The binder covers a patch of strands and loops near the C-terminal end of the symmetrical bis(5'-nucleosyl)-tetraphosphatase from Alcaligenaceae, a surface where nonpolar side chains lie among charged ones and exposed backbone groups. The starting design is a 93-residue minibinder that meets this patch with several strands and a connecting loop.

Target sequence: MATGSIWMIGDVQGCCTPLQQLLAHPDIAGEPGARFWFAGDLVNRGPESLATLRRIIALGDRAVAILGNHDLHLLAAAAGVRKPSKSDTLNDILNAPDADDLIDWLRHRPLAHYAHEHLMVHAGVLPKWNVAKTLALAGEVEAALRGPNWRKALQKMYGNEPVTWKDGHKGGKRLRVIINALTRMRLCTPAGHMEFATKVTPGAWPAGLVPWFDVPNRATRDVTIVFGHWSTLGLLIRPHLICLDTGCVWGGALTAMRLQDRKLVHIKCSQFQDPLSE

Starting binder sequence: MKIRDLSFEDLTEEEKEKIKKALKKGFSPKEILKLFKKLLKKFKLENVEVVFVPAFKNTVIQFDSKDDILNVQIDKKTGKITNVQLIEKETED

A model of the two together, with the target as the first chain:
């Protein structure tokens, strides 16, 4: 693989059949040295979470997979911190004979990845965080998840508060702010106060809130950020902003973009869950 | 890679209705090439491969040629073009 194509892939959410079709697409399969960046939310909601996780693990060193909020929810379920809900499709993983190995692999995944002037996060980056700070803060969460006390770290990660970042935050509150920004954020105030209202429809949000990527003078404005998480936003392509969550599990598509030239490949998905049933 | 956000003339109401119907019934590359013929000529794209990426609120139609990619973002409800982006592929220098 001399130049090495990199295909950035949106939220799979347990939709293994579309993932297999995507990886078999002639434009991707025709490049035997292709590498992959998964924007997180590998599992949950879709009918094939276990198969999805195994398929991504099987890509080995060819793949970077970052953690999304559903992936963290799987870790919390495995840790006994949260009980899966009716809409969760995680039991095939939790009951698998190799569940411990799958959870171990997953908790060692990063929350941010930077290469080739592209920063991949699952959801967003707070306005004052530059690339170096984003990677360092992601690294604090990664260290907690990779360490021996990862189950206790997950106990403190749930909640919406604090909604603002301060360098002086410590302990569980610090990790929670980092996780909420990187895996859950869609809207914030221009000052970077995160907002977690239950329904976010483009063009219909409350006055005083903006998409995190529309905050003026944000520190990463000149870096290309690639993300998912926001299926109602869908595919967004700007010079320095790429959203790849095209809502596969909700009946949209699974989308890959080649990093080098923005070539798109997509697989049409069946509706595996109703977004309104949440 | 060199990326340009472009100004453009929007589709006619008749063309918007054709786009909305195509989004509901499925896409024909030939129909889409006809609808976007003026835009493709304006930016001198020839021999393009057409890719459609649907989502909840919008769709992106990508026209992939030898030297360029043209992305057209369309609001699914109105059929309105909301963004046009030209991506000039890198040469071997």
């Amino acid at each position: 693989m001399a130049t090495g194509s990199i295909w950035m892939i949106g939220d799979v959410q347990g939709c293994c059949t579309p993932l297999q079709q995507l990886l078999a697409h002639p434009d991707i399969a025709g490049e035997p040295g292709a590498r992959f960046w998964f924007a997180g939310d590998l599992v949950n909601r879709g009918p094939e979470s276990l198969a999805t996780l195994r398929r991504i693990i099987a890509l080995g060193d060819r793949a970077v997979a970052i953690l999304g909020n559903h992936d963290l929810h799987l870790l919390a379920a495995a840790a006994g911190v949260r009980k899966p809900s009716k809409s969760d499709t995680l039991n095939d993983i939790l009951n698998a004979p190799d569940a411990d190995d799958l959870i171990d692999w997953l908790r060692h995944r990063p929350l941010a990845h930077y290469a080739h002037e592209h920063l991949m996060v699952h959801a967003g980056v707070l306005p004052k965080w530059n690339v170096a700070k984003t990677l360092a803060l992601a690294g604090e969460v990664e260290a907690a998840l990779r360490g021996p006390n990862w189950r206790k770290a997950l106990q403190k990660m749930y909640g919406n508060e604090p909604v603002t970042w301060k360098d002086g935050h410590k302990g569980g509150k610090r990790l929670r702010v980092i996780i909420n920004a990187l895996t859950r954020m869609r809207l914030c105030t221009p000052a970077g106060h995160m907002e977690f209202a239950t329904k976010v429809t483009p063009g219909a949000w409350p006055a005083g809130l903006v998409p995190w990527f529309d905050v003026p003078n944000r520190a990463t404005r000149d870096v290309t950020i690639v993300f998912g998480h926001w299926s109602t936003l869908g595919l967004l392509i700007r010079p320095h902003l790429i959203c790849l969550d095209t809502g596969c599990v909700w009946g949209g598509a699974l989308t890959a973009m080649r990093l080098q030239d923005r070539k798109l490949v997509h697989i049409k998905c069946s509706q595996f869950q109703d977004p309104l049933s949440e | 890679m060199k990326i340009r956000d472009l100004s453009f003339e929007d589709l006619t109401e008749e063309e918007k209705e054709k786009i909305k119907k195509a989004l509901k019934k499925g896409f024909s590359p030939k129909e889409i090439l006809k609808l976007f013929k003026k835009l493709l000529k304006k930016f001198k794209l020839e021999n393009v491969e057409v890719v459609f990426v649907p989502a909840f609120k919008n769709t992106v139609i990508q026209f992939d040629s030898k030297d360029d990619i043209l992305n057209v973002q369309i609001d699914k409800k109105t059929g309105k073009i909301t963004n046009v982006q030209l991506i000039e592929k890198e040469t071997e220098d």

All structures here are computed, and whether binding rises or falls is a prediction that no experiment has checked. Each design is made from, and compared with, the reference, meaning the best design up to that point. Every replacement is in the binder.

The first design carries F52L, in strand 2, and ranks about level with the starting sequence. Binder F52 makes a backbone hydrogen bond to target H266, and leucine keeps it. A bond made by the main chain does not need a particular side chain, which probably explains why the aromatic ring can go with so little effect. The reference keeps F52.

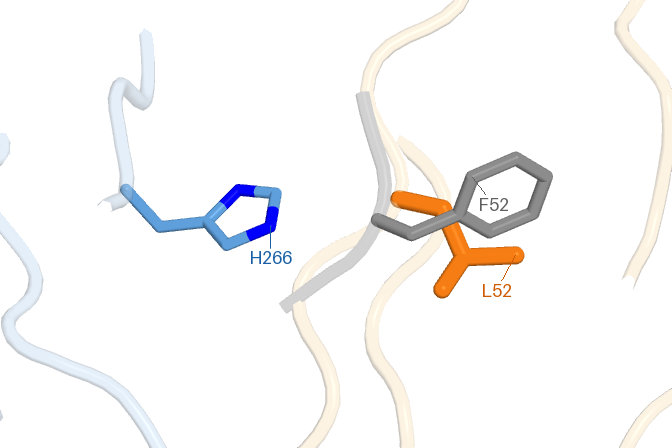
F52L beside target H266, with the old side chain in gray, the new one in orange and target residues in blue. In every panel, a dashed line is a polar contact in that particular model; the discussion ignores those that don't recur across predictions.

With I3V in strand 1 and F56I in the loop after strand 2, computed binding goes up. Binder I3 rests against target R262, while the shorter valine touches both R262 and P239. Binder F56 lies against target S231, T232 and W250, and isoleucine keeps only the contact with W250. Nearby, binder P54 gains a contact with target H266. Smaller nonpolar side chains may let the binder settle more comfortably, but the two replacements come together and neither can be credited alone. Both enter the reference.

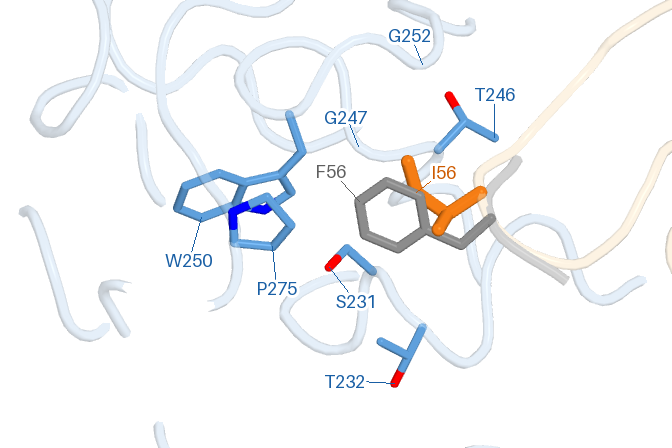
F56I with surrounding target residues, including S231, T232 and W250.

Q62R, in strand 3, is predicted to destabilize the complex severely. Binder Q62 hydrogen-bonds to the backbone of target R262 and L264 and lies against K263 and L264. The arginine variant has no reliable docking position, so its contacts cannot be read. A glutamine amide can both donate and accept hydrogen bonds, whereas the longer arginine side chain only donates, and it would bring positive charge close to target R262 and K263. Either difference could account for the loss, and Q62 stays.

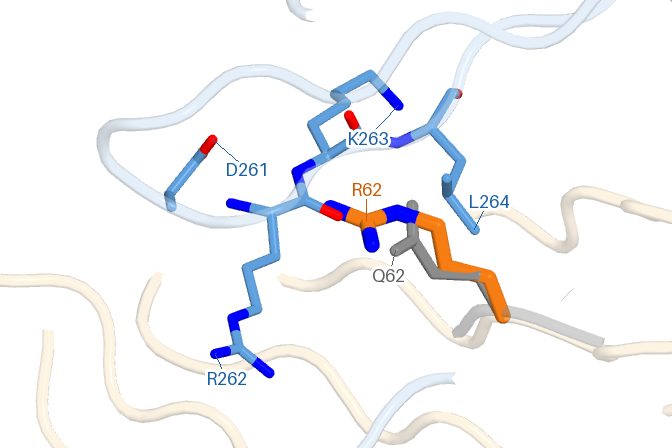
Q62R, overlaid on the pose of the reference, near target D261, R262, K263 and L264.

The design with N83E, in strand 5, ranks higher. In the reference, binder N83 only grazes target I237. Glutamate is longer and negatively charged, and it forms a salt bridge with target R238, the likely source of the gain. Its neighbors adjust too: binder Q73 gains contact with target I237 while giving up a hydrogen bond to the backbone of L235, and binder Q85 comes to rest against target R238. E83 is carried forward.

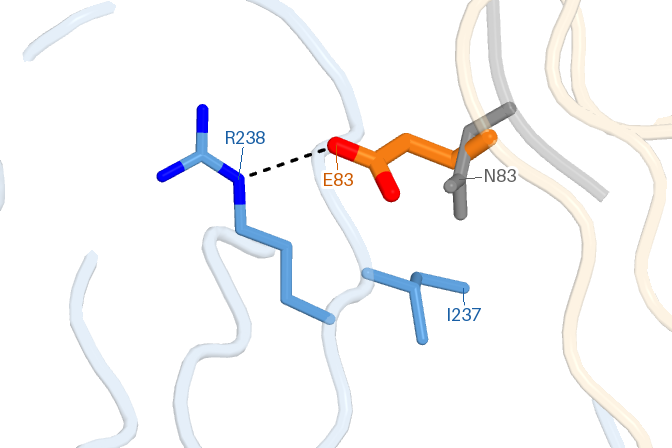
N83E next to target I237 and R238.

Strand 4 receives Q73I, and the modelled interface deteriorates sharply. Binder Q73 sits against target I237 and hydrogen-bonds to its backbone. Isoleucine has no polar group to make that bond, and it hardly reaches I237 at all. The salt bridge between binder E83 and target R238 also disappears, and a new contact between binder K89 and target D261 does not make up for it. The position appears to need a partner for the target's backbone, even beside a nonpolar residue. Q73 is retained.

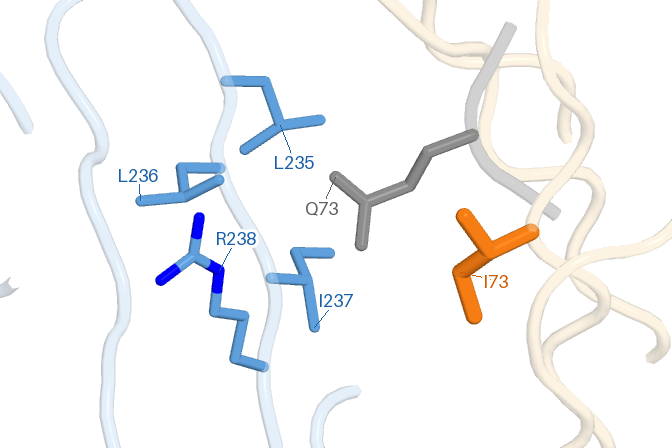
Q73I alongside target L235, L236, I237 and R238.

V60L, in strand 3, sends computed binding far down. Binder V60 fits against a hydrophobic cluster made of target L235, I237 and L264, and leucine touches the same residues. The losses are elsewhere: binder K57 leaves target T232, and binder Q73 no longer lies against target I237. One reading is that the extra bulk props the two surfaces apart, although the contacts at position 60 do not show this directly. The reference keeps valine.

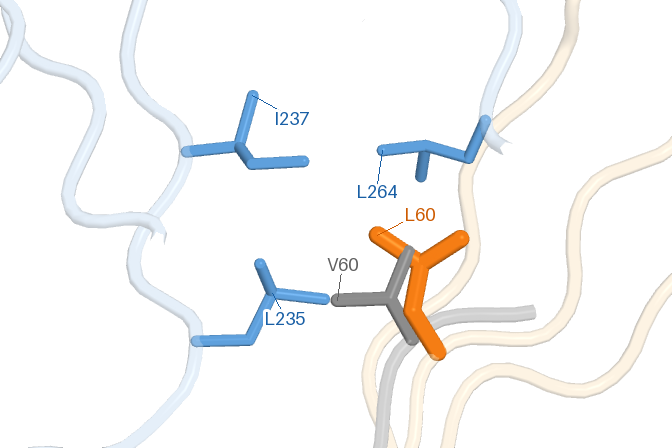
V60L facing target L235, I237 and L264.

A design with V53I, in strand 2, ranks lower. Binder V53 nestles among target L235, T255, L264 and H266. Isoleucine, larger by one carbon, keeps these contacts except the one with T255. In the adjoining loop, binder K57 moves from target T232 to P202, touching it and hydrogen-bonding to its backbone. The space seems to be sized for valine, so that even a small addition disturbs the fit. V53 remains.

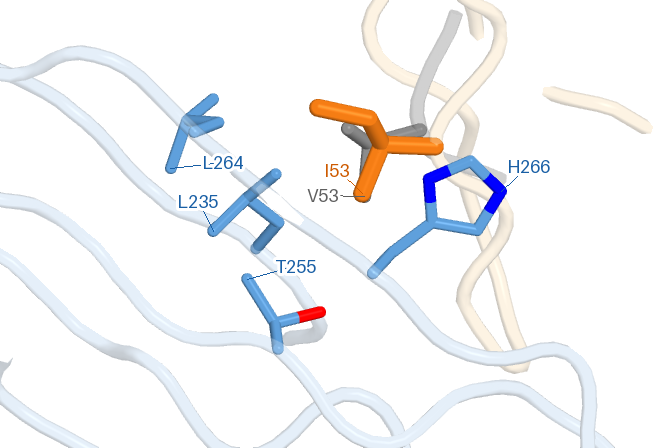
V53I among target L235, T255, L264 and H266.

Q85G, in strand 5, is predicted to destabilize the complex. Binder Q85 hydrogen-bonds to the backbone of target I237 and lies along I237 and R238, while glycine makes no lasting contact. Binder Q73 regains its bond to the backbone of target L235, but binder Q62 and I69 lose their packing against target K263 and D261, respectively. Glycine is flexible and a poor strand former, so a loosened strand may matter as much as the missing side chain. The replacement is dropped.

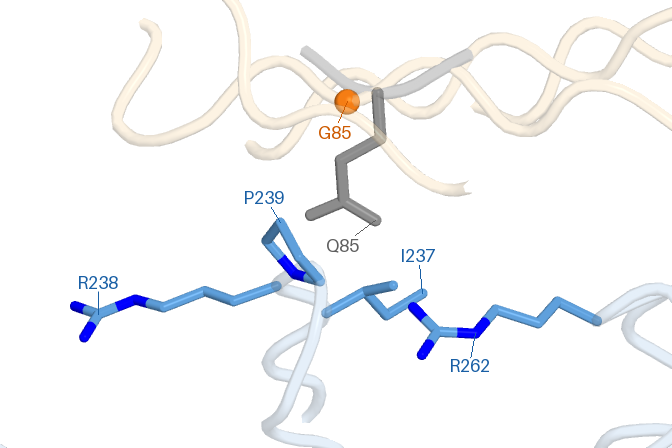
Q85G near target I237, R238, P239 and R262.

When V60T is introduced, computed binding goes down. Threonine has nearly the shape of valine, with a hydroxyl in place of one methyl group. It still touches target L235 but loses I237 and L264, while binder Q73 picks up a hydrogen bond to the backbone of target L235. A hydroxyl is probably unwelcome in this hydrophobic cluster. Taken with the leucine result, this suggests that position 60 needs to be both compact and nonpolar, and V60 stays.

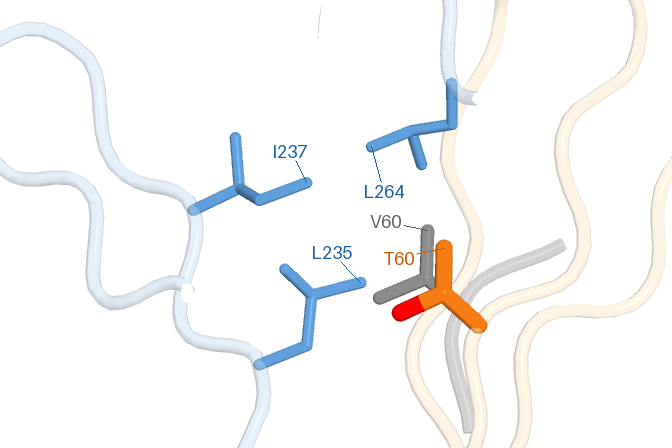
V60T against target L235, I237 and L264.

D64L, in strand 3, ranks far lower than the reference. Binder D64 forms a salt bridge with target K263, and with leucine there the binder cannot be placed on the target with confidence. Leucine offers nothing to the charged end of a lysine, so the loss of the charge pair is the most plausible cause. The aspartate is kept.

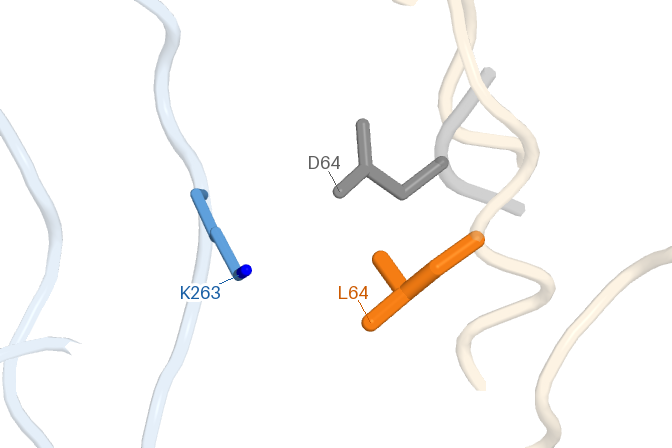
D64L beside target K263.

The replacement Q73W is predicted to destabilize the complex heavily. The glutamine's packing and hydrogen bond at target I237 give way to a model with no dependable binding pose. Tryptophan does have a hydrogen-bond donor, but it is set in a large, rigid ring system that may be unable to approach the target's backbone without crowding its surroundings. The reference again keeps Q73.

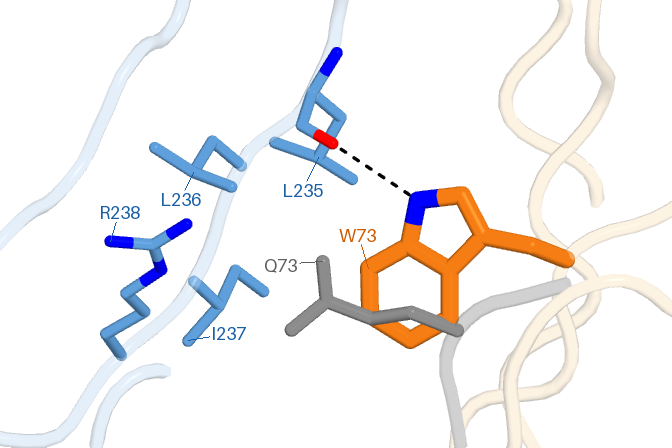
Q73W with target L235, L236, I237 and R238.

With A55L, in the loop after strand 2, the modelled interface deteriorates drastically. The methyl group of binder A55 rests on target T246, and the leucine variant finds no convincing way to dock. An alanine that already touches the target often has little spare room around it, so leucine is probably too large for this spot. A55 is left in place.

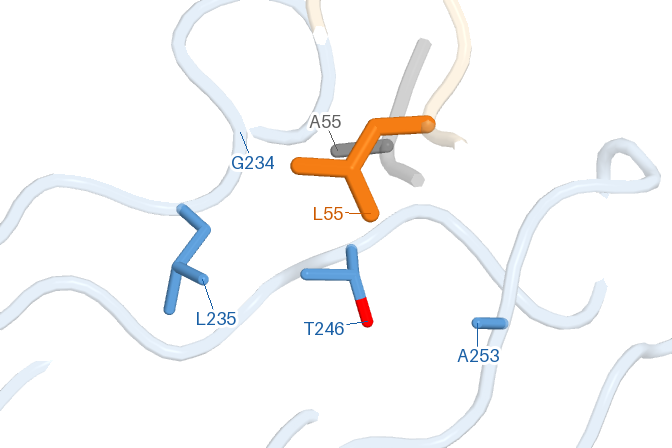
A55L near target G234, L235, T246 and A253.

Q62R and Q85E are combined in one design, and computed binding goes down steeply. No trustworthy pose remains to compare with the hydrogen bonds that binder Q62 makes to the backbone of target R262 and L264, or that binder Q85 makes to the backbone of target I237. Q62R has a similarly severe effect alone and could explain the whole result, so the effect of glutamate at position 85 stays unknown. Neither replacement is adopted.

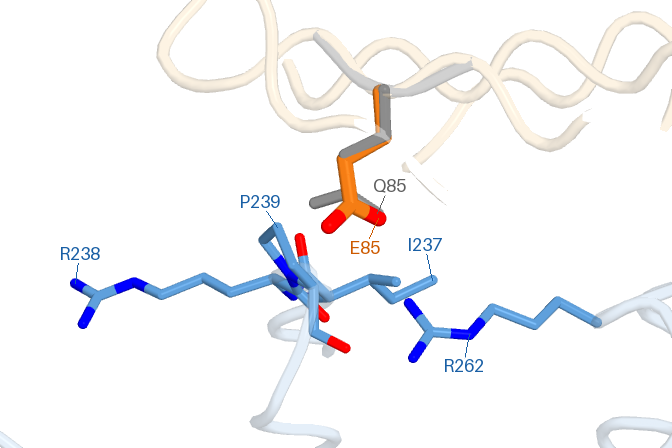
Q85E, overlaid on the pose of the reference, near target I237, R238, P239 and R262.

M1L, at the binder's N-terminus, leaves computed binding essentially unchanged. Binder M1 lies against target D261 and R262, and leucine touches only D261. Chain ends tend to be mobile, and this contact with R262 appears to contribute little. The reference keeps methionine.

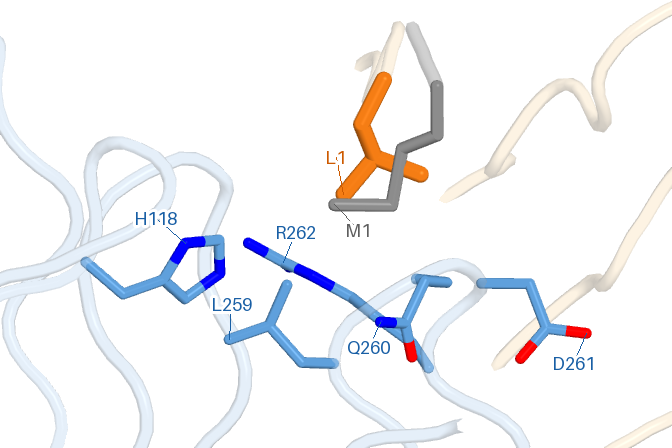
M1L by target Q260, D261 and R262.

The design carrying Q85T ranks far higher. Threonine gives up the glutamine's hydrogen bond to the backbone of target I237 and only brushes I237, R238 and P239, so the contacts do not explain the gain. Being short is not enough, since glycine ranks lower at this position. Threonine branches close to the backbone and favors strand conformations, so it may steady strand 5 while taking up little room at the interface. T85 joins the reference.

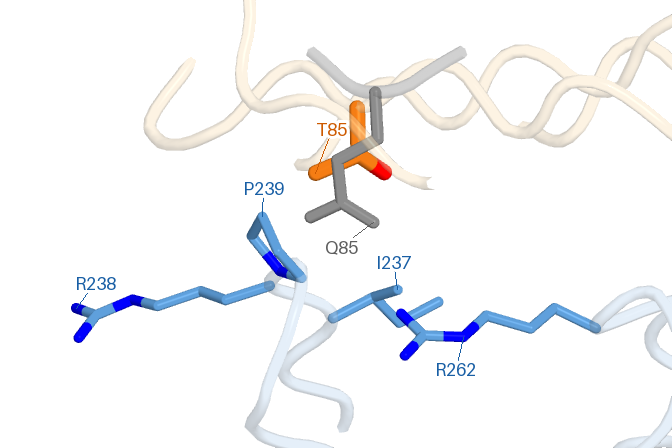
Q85T next to target I237, R238, P239 and R262.

Q73H makes little difference to the ranking. Like glutamine, histidine lies against target L236 and I237 and hydrogen-bonds to the backbone of I237. Elsewhere, binder E49 loses its salt bridge with target K263, and binder Q62 loses its contact with K263 and its bond to the backbone of R262, without an evident net cost. Set beside isoleucine and tryptophan, histidine suggests that position 73 suits a medium-sized polar side chain able to reach the target's backbone. Q73 stays in the reference.

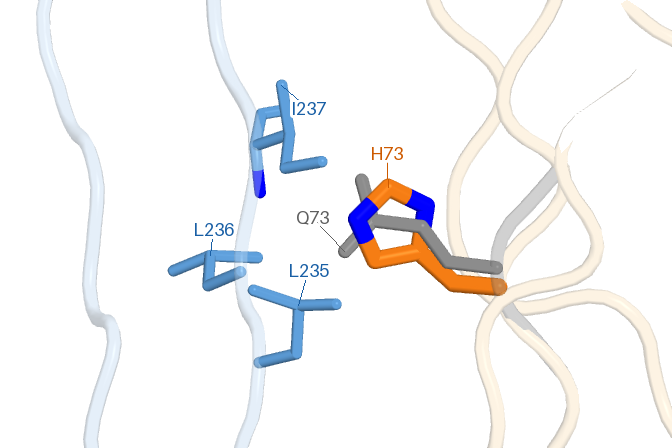
Q73H alongside target L235, L236 and I237.

K57N, in the loop between strands 2 and 3, is predicted to stabilize the complex. Binder K57 merely leans on target T232, whereas asparagine hydrogen-bonds to that residue's backbone. Exchanging a long, flexible side chain for a short amide with a defined partner probably anchors the loop better. N57 is carried forward.

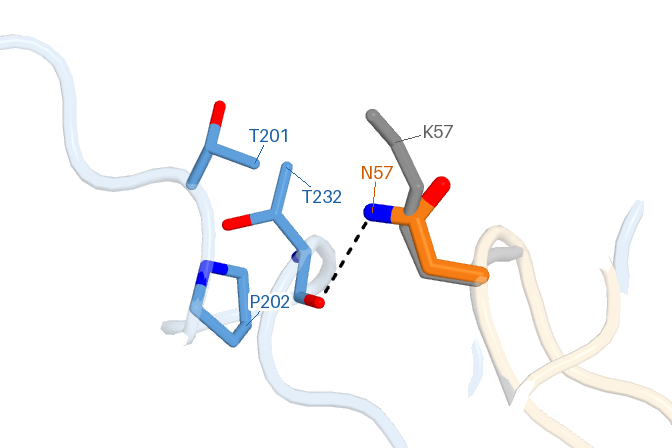
K57N near target T201, P202 and T232.

This design is the best overall. It combines I3V, F56I, K57N, N83E and Q85T, ranks far higher than the starting design, and has a confidently predicted interface.

Final binder sequence: MKVRDLSFEDLTEEEKEKIKKALKKGFSPKEILKLFKKLLKKFKLENVEVVFVPAINNTVIQFDSKDDILNVQIDKKTGKITEVTLIEKETED

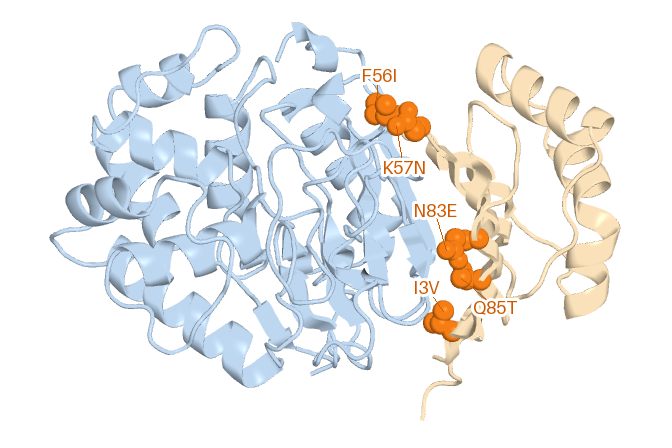
The whole final complex, with the target in pale blue, the binder in pale orange and the side chains that differ from the start as orange spheres.

Against this target, the predictions favor small nonpolar side chains at the center of the interface: binder V53 and V60 on the hydrophobic patch around target L235 and L264, and binder A55 against target T246. Binder V3 and I56, near target P239 and W250, are favored as a pair. Around this center, the models prefer polar side chains that bond to the target's backbone, namely binder Q62 at target R262 and L264, glutamine or histidine at binder position 73 beside target I237, and binder N57 at target T232. They also favor acidic residues opposite the target's basic ones, with binder D64 facing K263 and binder E83 facing R238. Binder position 85 does best with threonine, though it scarcely touches the target, and positions 1 and 52 tolerate leucine.

The predictions argue against added bulk at binder positions 53, 55 and 60, a hydroxyl at 60, arginine at 62, a nonpolar residue in place of the charge at 64, a purely nonpolar or very large side chain at 73, and glycine at 85.